# Substitutions in a Nanobody Interface: A Tetratricopeptide Repeat Protein as Target

The target is a tetratricopeptide repeat protein from *Fischerella thermalis*.

Target sequence, numbered along the chain shown: MNRGIAYYRQGKYDLAIADYNQTLSINSKSVDAYINRGIAYRRQGKYKLAIADYHRAISFTNTTCHTAFYQNKSDHT

Starting nanobody, numbered sequentially along its own chain: QVQLQESGGGLVQAGGSLRLSCAASGSSISNYVGGWYRQAPGKQREFVAISLSSGTLYAGSVKGRFTISRDNAKNTVYLQMNSLEPEDTAVYYCNVFNSEADYWGQGTQVTVSA

Structure prediction before any mutation:
Amino acid sequence: MNRGIAYYRQGKYDLAIADYNQTLSINSKSVDAYINRGIAYRRQGKYKLAIADYHRAISFTNTTCHTAFYQNKSDHT
Amino acid sequence: QVQLQESGGGLVQAGGSLRLSCAASGSSISNYVGGWYRQAPGKQREFVAISLSSGTLYAGSVKGRFTISRDNAKNTVYLQMNSLEPEDTAVYYCNVFNSEADYWGQGTQVTVSA
Repeated sequence: MNRGIAYYRQGKYDLAIADYNQTLSINSKSVDAYINRGIAYRRQGKYKLAIADYHRAISFTNTTCHTAFYQNKSDHT
Repeated sequence: QVQLQESGGGLVQAGGSLRLSCAASGSSISNYVGGWYRQAPGKQREFVAISLSSGTLYAGSVKGRFTISRDNAKNTVYLQMNSLEPEDTAVYYCNVFNSEADYWGQGTQVTVSA
């Protein structure tokens, strides 16, 4: 996940998503990984995938507090 | 088409509260993901809060202090900001999106003085 956050900060969204996917293969209930992948999908304009990941993150938030790792990129247009 | 108008920003002392509103016009936003984002001077825009039909998500830095809500009858998304800190100083942007479209407000300035 930390490498994926670094890729995200560089605007390398495909590489970021690949690292988030690896995190999810190990822990399929990681709230932070779903949030971060959804944010990266959103930056790519893949809105359906982003929405699905946000729903998944919410479905697992019954566990104790998870901190979402979001490092913004300028995408306001 | 959806147009978003933010209001409620301003100057507030640390420890204070503000409530931001984002009134939507043109179409109902009940099917949209609603959200708030912010951009501080010298920093990149960051996620603050997202509201979906299944629940809400918050950035760790604001969890427990900020609450996103919506009133579909008024076609409006809100952000209640409590226990404000100088680090919360930013332009706050409202956003709605669905599977097909993405709309942004123009932003409202929030300034938190020590």

The structures are computed models, and every outcome below comes from comparing a prediction model's interface scores, not from a measurement.

## S54→W + T56→M + F97→E

This variant changes two CDR2 positions, S54→W and T56→M, and one in CDR3, F97→E. It is predicted to be strongly deleterious, so the parent sequence stays. In the parent, the binder's F97 packs against the target's R42, Y47, I51 and Y54, while S54 hydrogen-bonds to H55 and T56 makes only slight contact with I58. The model finds no reliable placement for the variant. One likely contributor is the negative charge that F97→E brings to a largely hydrophobic, aromatic contact, though the three substitutions cannot be separated.

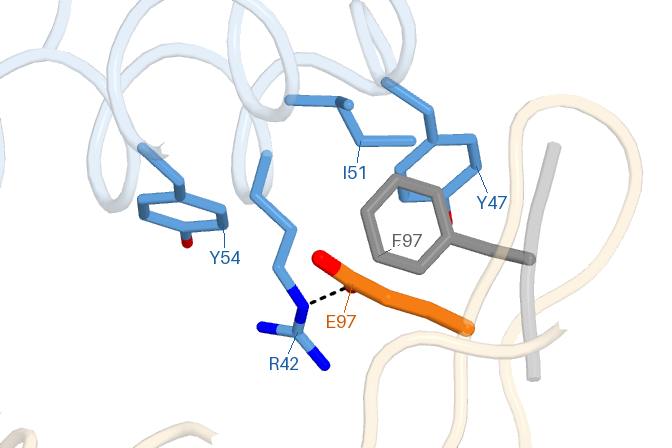
Close-up of F97→E with target residues R42, Y47, I51 and Y54; the old side chain is gray, the new one orange and the target blue. Here and below, any dashes link polar atoms that lie close in one sampled model; the discussion ignores those that don't recur across predictions.

## S54→R + G55→K + F97→Y

Here CDR2 receives two positive charges, S54→R and G55→K, and CDR3 receives F97→Y. Computed binding goes down sharply, and the parent sequence is retained. The hydrogen bond from S54 to the target's H55 and the packing of F97 can no longer be traced, because the model does not commit to a binding pose. F97→Y keeps the aromatic ring but adds a polar hydroxyl, which may suit this contact less well. The added lysine and arginine are equally open to suspicion.

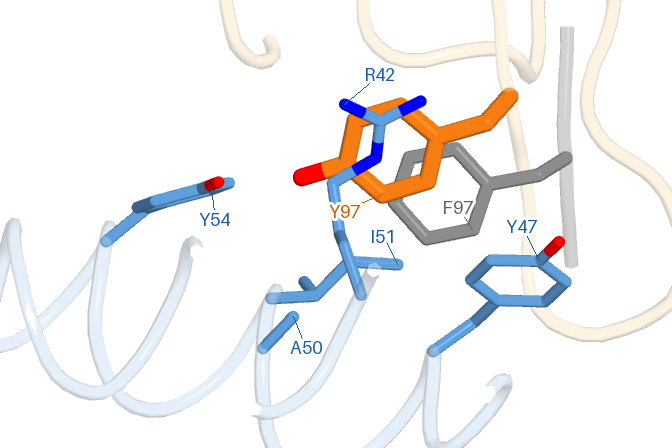
Close-up of F97→Y with target residues R42, Y47, A50, I51 and Y54.

## L52→F + Y58→N + F97→V

Two CDR2 substitutions, L52→F and Y58→N, join F97→V in CDR3. The variant is a poorer predicted binder than the parent sequence, which carries on unchanged. In the parent, L52 packs on the target's Y54, H55 and I58, while Y58 has no lasting contact with the target. No dependable pose emerges for the variant. Valine is hydrophobic but much smaller than phenylalanine, so it may fill less of the space beside R42, Y47, I51 and Y54; the bulkier F52 may also fit poorly.

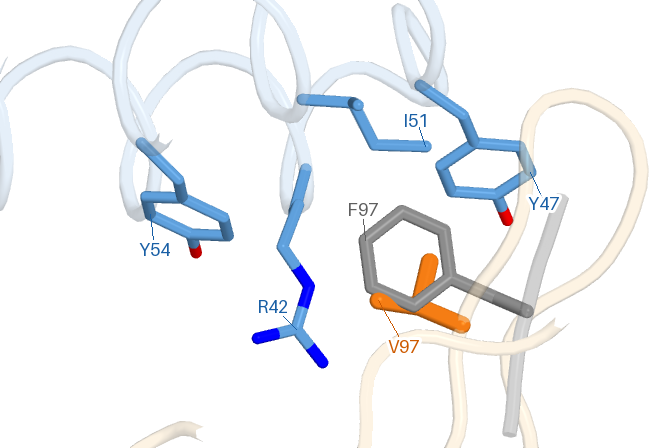
Close-up of F97→V with target residues R42, Y47, I51 and Y54.

## S53→D + S54→T + T56→L

All three substitutions fall in CDR2: S53→D, S54→T and T56→L. Together they are predicted to be beneficial, and this variant becomes the new parent sequence. T54 keeps the hydrogen bond that S54 made to the target's H55 and also packs on that residue, plausibly through threonine's extra methyl group. D53 and L56 still make only slight contact, with H55 and I58 respectively. Elsewhere, V33 gains packing on Y54 and W104 on R42, while Y37 and N95 lose their hydrogen bonds to R42. The gain belongs to the set, not to any one member.

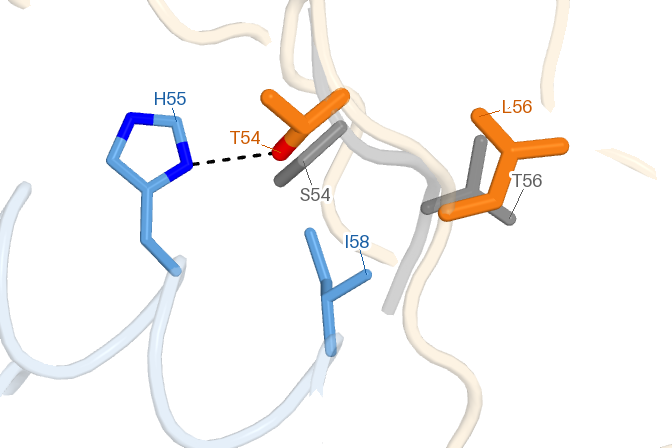
Close-up of S54→T and T56→L with target residues H55 and I58.

## T54→R + G55→N + L57→F

CDR2 changes again, now with T54→R, G55→N and L57→F. Predicted affinity is lower, and the parent sequence remains in place. R54 loses both the hydrogen bond and the packing that T54 made with the target's H55. N55 gains packing on I58, but F57 keeps only I35, A57 and I58 of L57's contacts, giving up Y54. The binder also shifts, bringing a salt bridge from E46 to R9 and hydrogen bonds from N95 to R42 and D102 to Y47. These new polar contacts apparently do not compensate for what is lost.

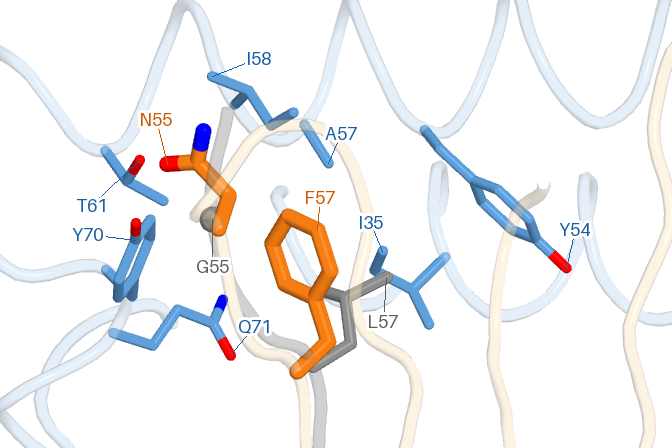
Close-up of L57→F and G55→N, with the old binder laid onto the new pose, showing target residues I35, Y54, A57, I58, T61, Y70 and Q71.

## F97→W + S99→F + A101→M

This variant enlarges three CDR3 side chains: F97→W, S99→F and A101→M. It is a far poorer predicted binder, so the parent sequence does not change. W97 still packs on the target's R42, Y47, I51 and Y54, losing only A50. F99 exchanges S99's contact with K48 for one with Y47, and M101 finds no lasting partner. V33 loses Y54, L52 loses H55 and D102 loses its packing on Y47, although Y37 and N95 regain hydrogen bonds to R42. Crowding from the added bulk is a reasonable inference, but the contacts alone do not account for so large a drop.

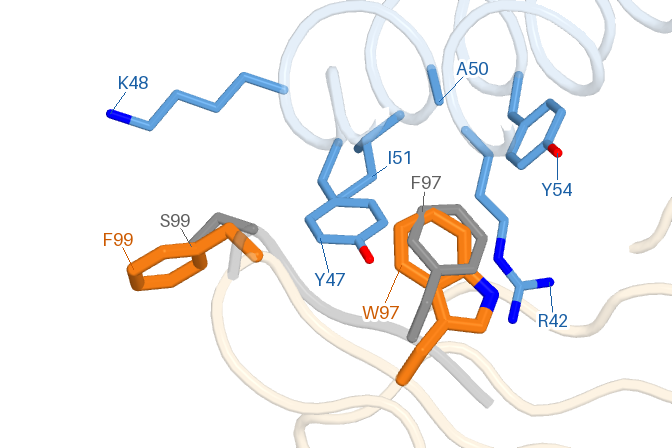
Close-up of F97→W and S99→F with target residues R42, Y47, K48, A50, I51 and Y54.

## I50→V + T54→Q + F97→A

CDR2 takes I50→V and T54→Q, and CDR3 takes F97→A. The combination is predicted to be strongly deleterious; the parent sequence is kept. I50 packs on the target's Y54 in the parent, T54 both packs on and hydrogen-bonds to H55, and F97 covers R42, Y47, A50, I51 and Y54. With the variant, the model gives no trustworthy interface. F97→A removes most of a large hydrophobic side chain, a plausible source of lost packing, but the other two substitutions may contribute.

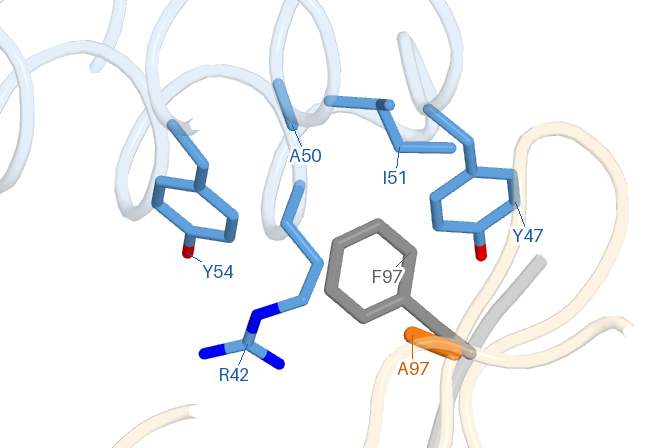
Close-up of F97→A, with the variant laid onto the earlier design's pose, showing target residues R42, Y47, A50, I51 and Y54.

## G55→E + L56→V + S99→G

G55→E and L56→V alter CDR2, while S99→G alters CDR3. Computed binding goes down, and the parent sequence holds its place. E55 now packs on the target's I58 and V56 on F69, while L57 adds T61. Against these gains, T54 loses both its contacts with H55, V33 loses Y54, and G99 trades S99's packing on K48 for slight contact with Y47 and I51. Y37 and N95 again hydrogen-bond to R42. Glycine has no side chain to replace serine's contact, which may be part of the cost.

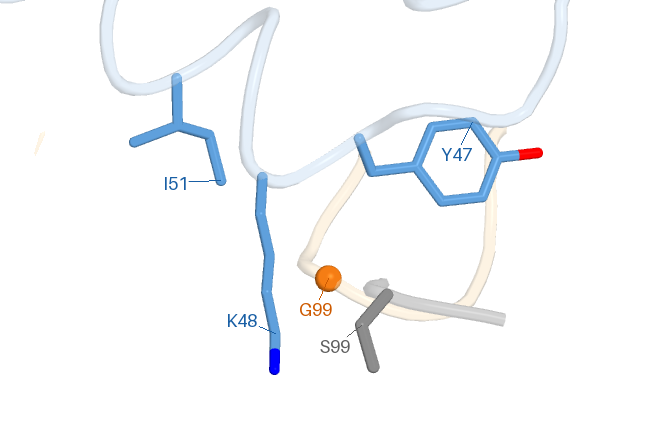
Close-up of S99→G with target residues Y47, K48 and I51.

## D53→Y + T54→S + D102→K

This variant combines D53→Y and T54→S in CDR2 with D102→K in CDR3. It is predicted to be strongly deleterious, leaving the parent sequence as before. D102 forms a salt bridge with the target's R42 and packs on Y47. Lysine reverses that charge, so repulsion from R42 is a natural suspect. The model settles on no credible pose, however, and the CDR2 substitutions also touch the neighborhood of H55, so the blame cannot be assigned to D102→K alone.

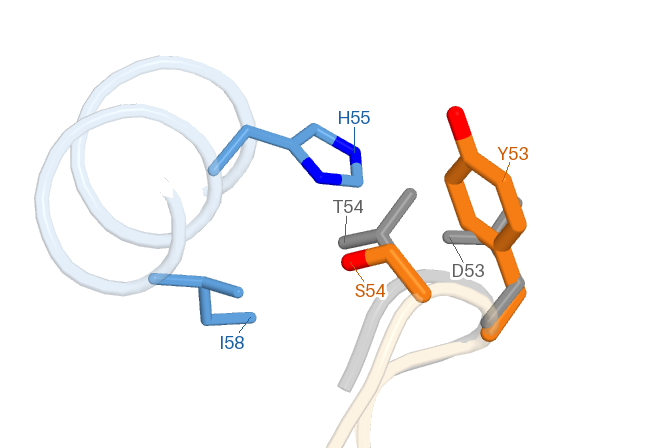
Close-up of T54→S and D53→Y, with the variant laid onto the earlier design's pose, showing target residues H55 and I58.

## T54→E

A single substitution, T54→E, tests this CDR2 position by itself. It is a poorer predicted binder, and T54 stays in the parent sequence. E54 still packs on the target's H55 and adds I58, but the hydrogen bond to H55 disappears. Y37 and N95 both gain hydrogen bonds to R42, yet the prediction still falls. Placing a charged side chain against hydrophobic I58 may be unfavorable. Because nothing else changes in the sequence, the effect can be attributed to this substitution.

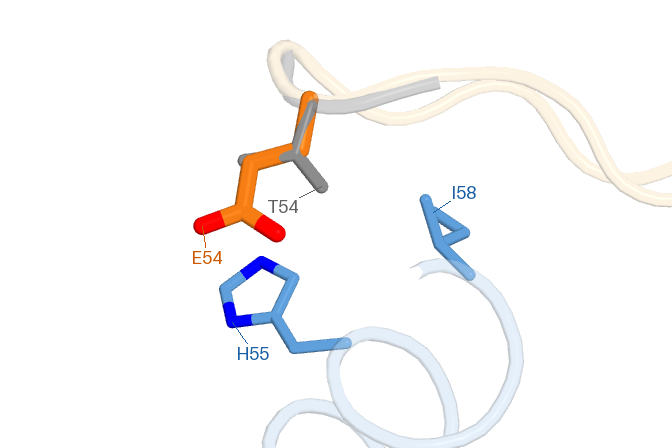
Close-up of T54→E, with the old binder laid onto the new pose, showing target residues H55 and I58.

## F97→L

Again one residue changes: F97→L, in CDR3. The substitution is predicted to be beneficial, and L97 enters the parent sequence. Leucine keeps the packing on the target's R42, Y47 and I51 but gives up A50 and Y54, and V33 also loses Y54. Meanwhile D102 gains a hydrogen bond to Y47 beside its salt bridge with R42. A smaller, flexible, non-aromatic side chain may fit this site better, even with fewer contacts of its own.

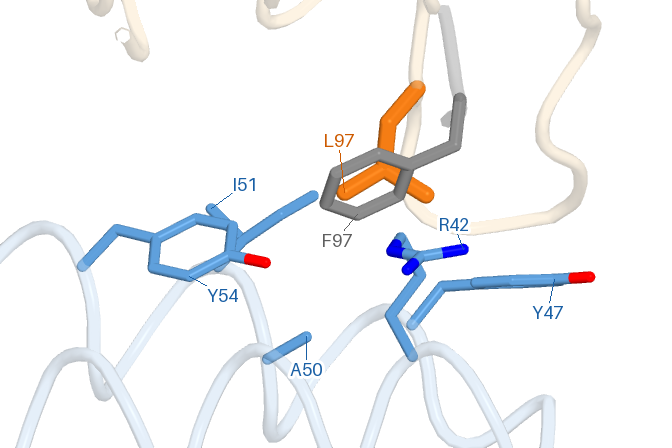
Close-up of F97→L with target residues R42, Y47, A50, I51 and Y54.

## L52→T

This variant makes one CDR2 substitution, L52→T. It is predicted to be neutral, so the parent sequence keeps L52. T52 still packs on the target's H55 and I58 but loses Y54, while V33 gains packing on that same tyrosine. The exchange may explain why a smaller, more polar side chain is tolerated here.

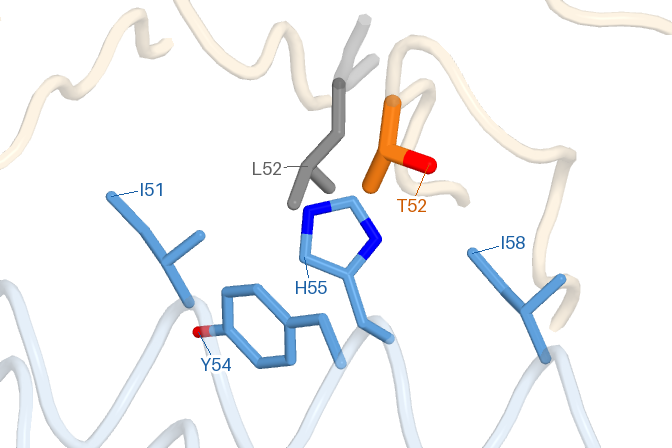
Close-up of L52→T with target residues I51, Y54, H55 and I58.

## L52→T + A101→I + D102→E

L52→T returns in CDR2, now alongside A101→I and D102→E in CDR3. Predicted affinity is higher, and all three substitutions pass into the parent sequence. T52 packs only on the target's I58, and V33 again picks up Y54. I101 makes the same slight contact with Y47 as A101 did. E102 retains the salt bridge to R42 and the hydrogen bond and packing with Y47, and adds packing on R42, consistent with its longer side chain and unchanged charge. Since L52→T alone is neutral, the improvement points to the CDR3 pair or to the combination, without separating them.

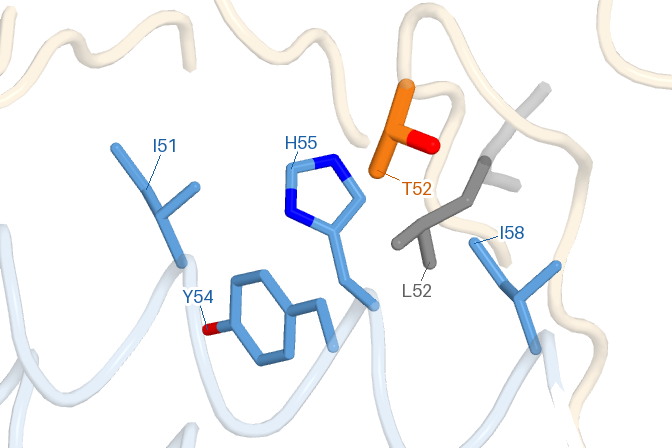
Close-up of L52→T with target residues I51, Y54, H55 and I58.

## T52→D + T54→G + L57→Q

Three CDR2 positions change: T52→D, T54→G and L57→Q. Computed binding drops steeply, and the parent sequence is unaltered. There, T52 packs on the target's I58, T54 on H55, and L57 on I35, Y54, A57 and I58. No convincing pose is predicted for the variant. L57→Q puts a polar side chain into a mostly hydrophobic contact, a likely but unisolated weakness.

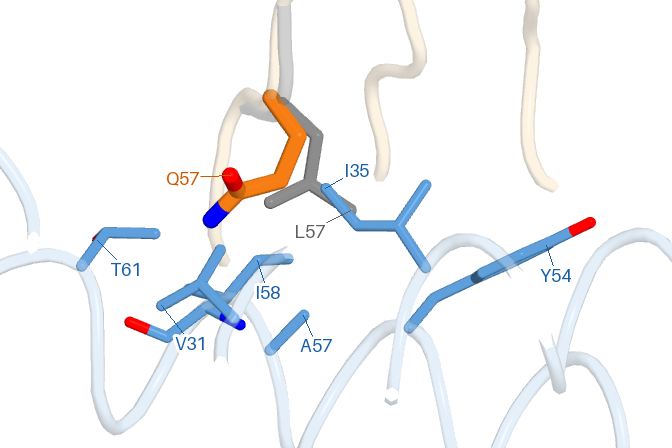
Close-up of L57→Q, with the variant laid onto the earlier design's pose, showing target residues V31, I35, Y54, A57, I58 and T61.

## L57→V + S99→V + E102→G

L57→V in CDR2 accompanies S99→V and E102→G in CDR3. The variant is a much poorer predicted binder, and the parent sequence persists. E102→G removes the side chain that forms the salt bridge with the target's R42 and contacts Y47, so lost charge pairing is a reasonable suspect. L57→V also shortens a hydrophobic side chain, and S99 loses its hydroxyl. The model offers no firm pose from which to divide the effect.

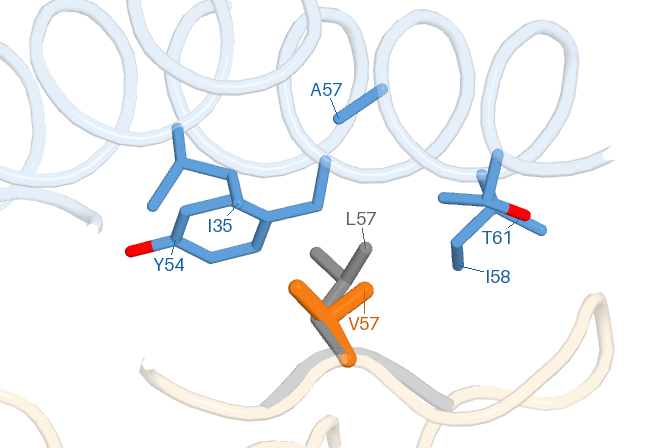
Close-up of L57→V, with the variant laid onto the earlier design's pose, showing target residues I35, Y54, A57, I58 and T61.

## N95→F

The last variant carries one CDR3 substitution, N95→F. It is predicted to be strongly deleterious, so N95 remains. In the parent, N95 makes only slight contact with the target's R42; F95 makes no steady contact at all. The pose shifts, and V33 loses its packing on Y54. A large aromatic side chain may not be accommodated here, although the lost contacts seem too modest to explain the whole effect.

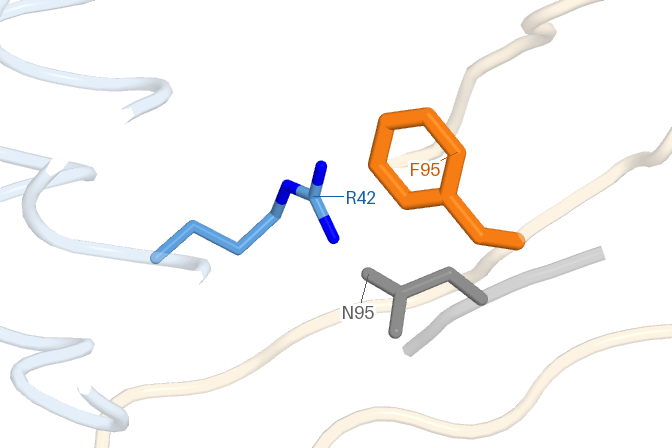
Close-up of N95→F with target residue R42.

## The final design

The best predicted design is the parent sequence that emerges from L52→T + A101→I + D102→E. Relative to the starting nanobody, it carries L52→T, S53→D, S54→T, T56→L, F97→L, A101→I and D102→E. Its computed binding is far better than the start's, and its modelled interface is confident.

Final nanobody sequence: QVQLQESGGGLVQAGGSLRLSCAASGSSISNYVGGWYRQAPGKQREFVAISTDTGLLYAGSVKGRFTISRDNAKNTVYLQMNSLEPEDTAVYYCNVLNSEIEYWGQGTQVTVSA

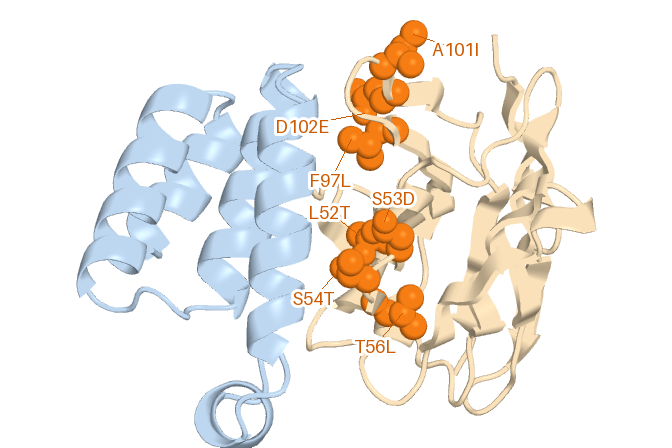
The whole final complex, with the target pale blue, the binder pale orange, and the side chains that differ from the start as orange spheres.

## What this target wants from a binder

The predictions favor a hydrophobic core flanked by matched polar contacts. In CDR2, L57 packs on the target's I35, Y54, A57 and I58, with I50 and V33 adding contact at Y54. Leucine is the safest choice at 57: phenylalanine, glutamine and valine all appear in poorer variants, though never alone. Position 52 is more forgiving, since leucine and threonine are predicted to be equivalent in the one direct test.

At position 97, the predictions favor leucine, a medium-sized hydrophobic side chain against R42, Y47 and I51. It improves on phenylalanine when tested alone. Glutamate, tyrosine, valine, tryptophan and alanine all occur in poorer variants, but always in company.

Near the target's R42 and Y47, keep a negative charge at position 102. Aspartate and glutamate both form the salt bridge; lysine and glycine appear only in strongly deleterious combinations. Near H55, a small side chain such as threonine at 54 is preferred, and glutamate is poorer there on its own. Keep N95, because phenylalanine is strongly disfavored, and keep S99 beside K48 as the cautious choice.

Finally, do not judge a variant by counting contacts. Hydrogen bonds from Y37 and N95 to R42 appear in several poorer variants, while F97→L is predicted to improve binding despite packing on fewer residues.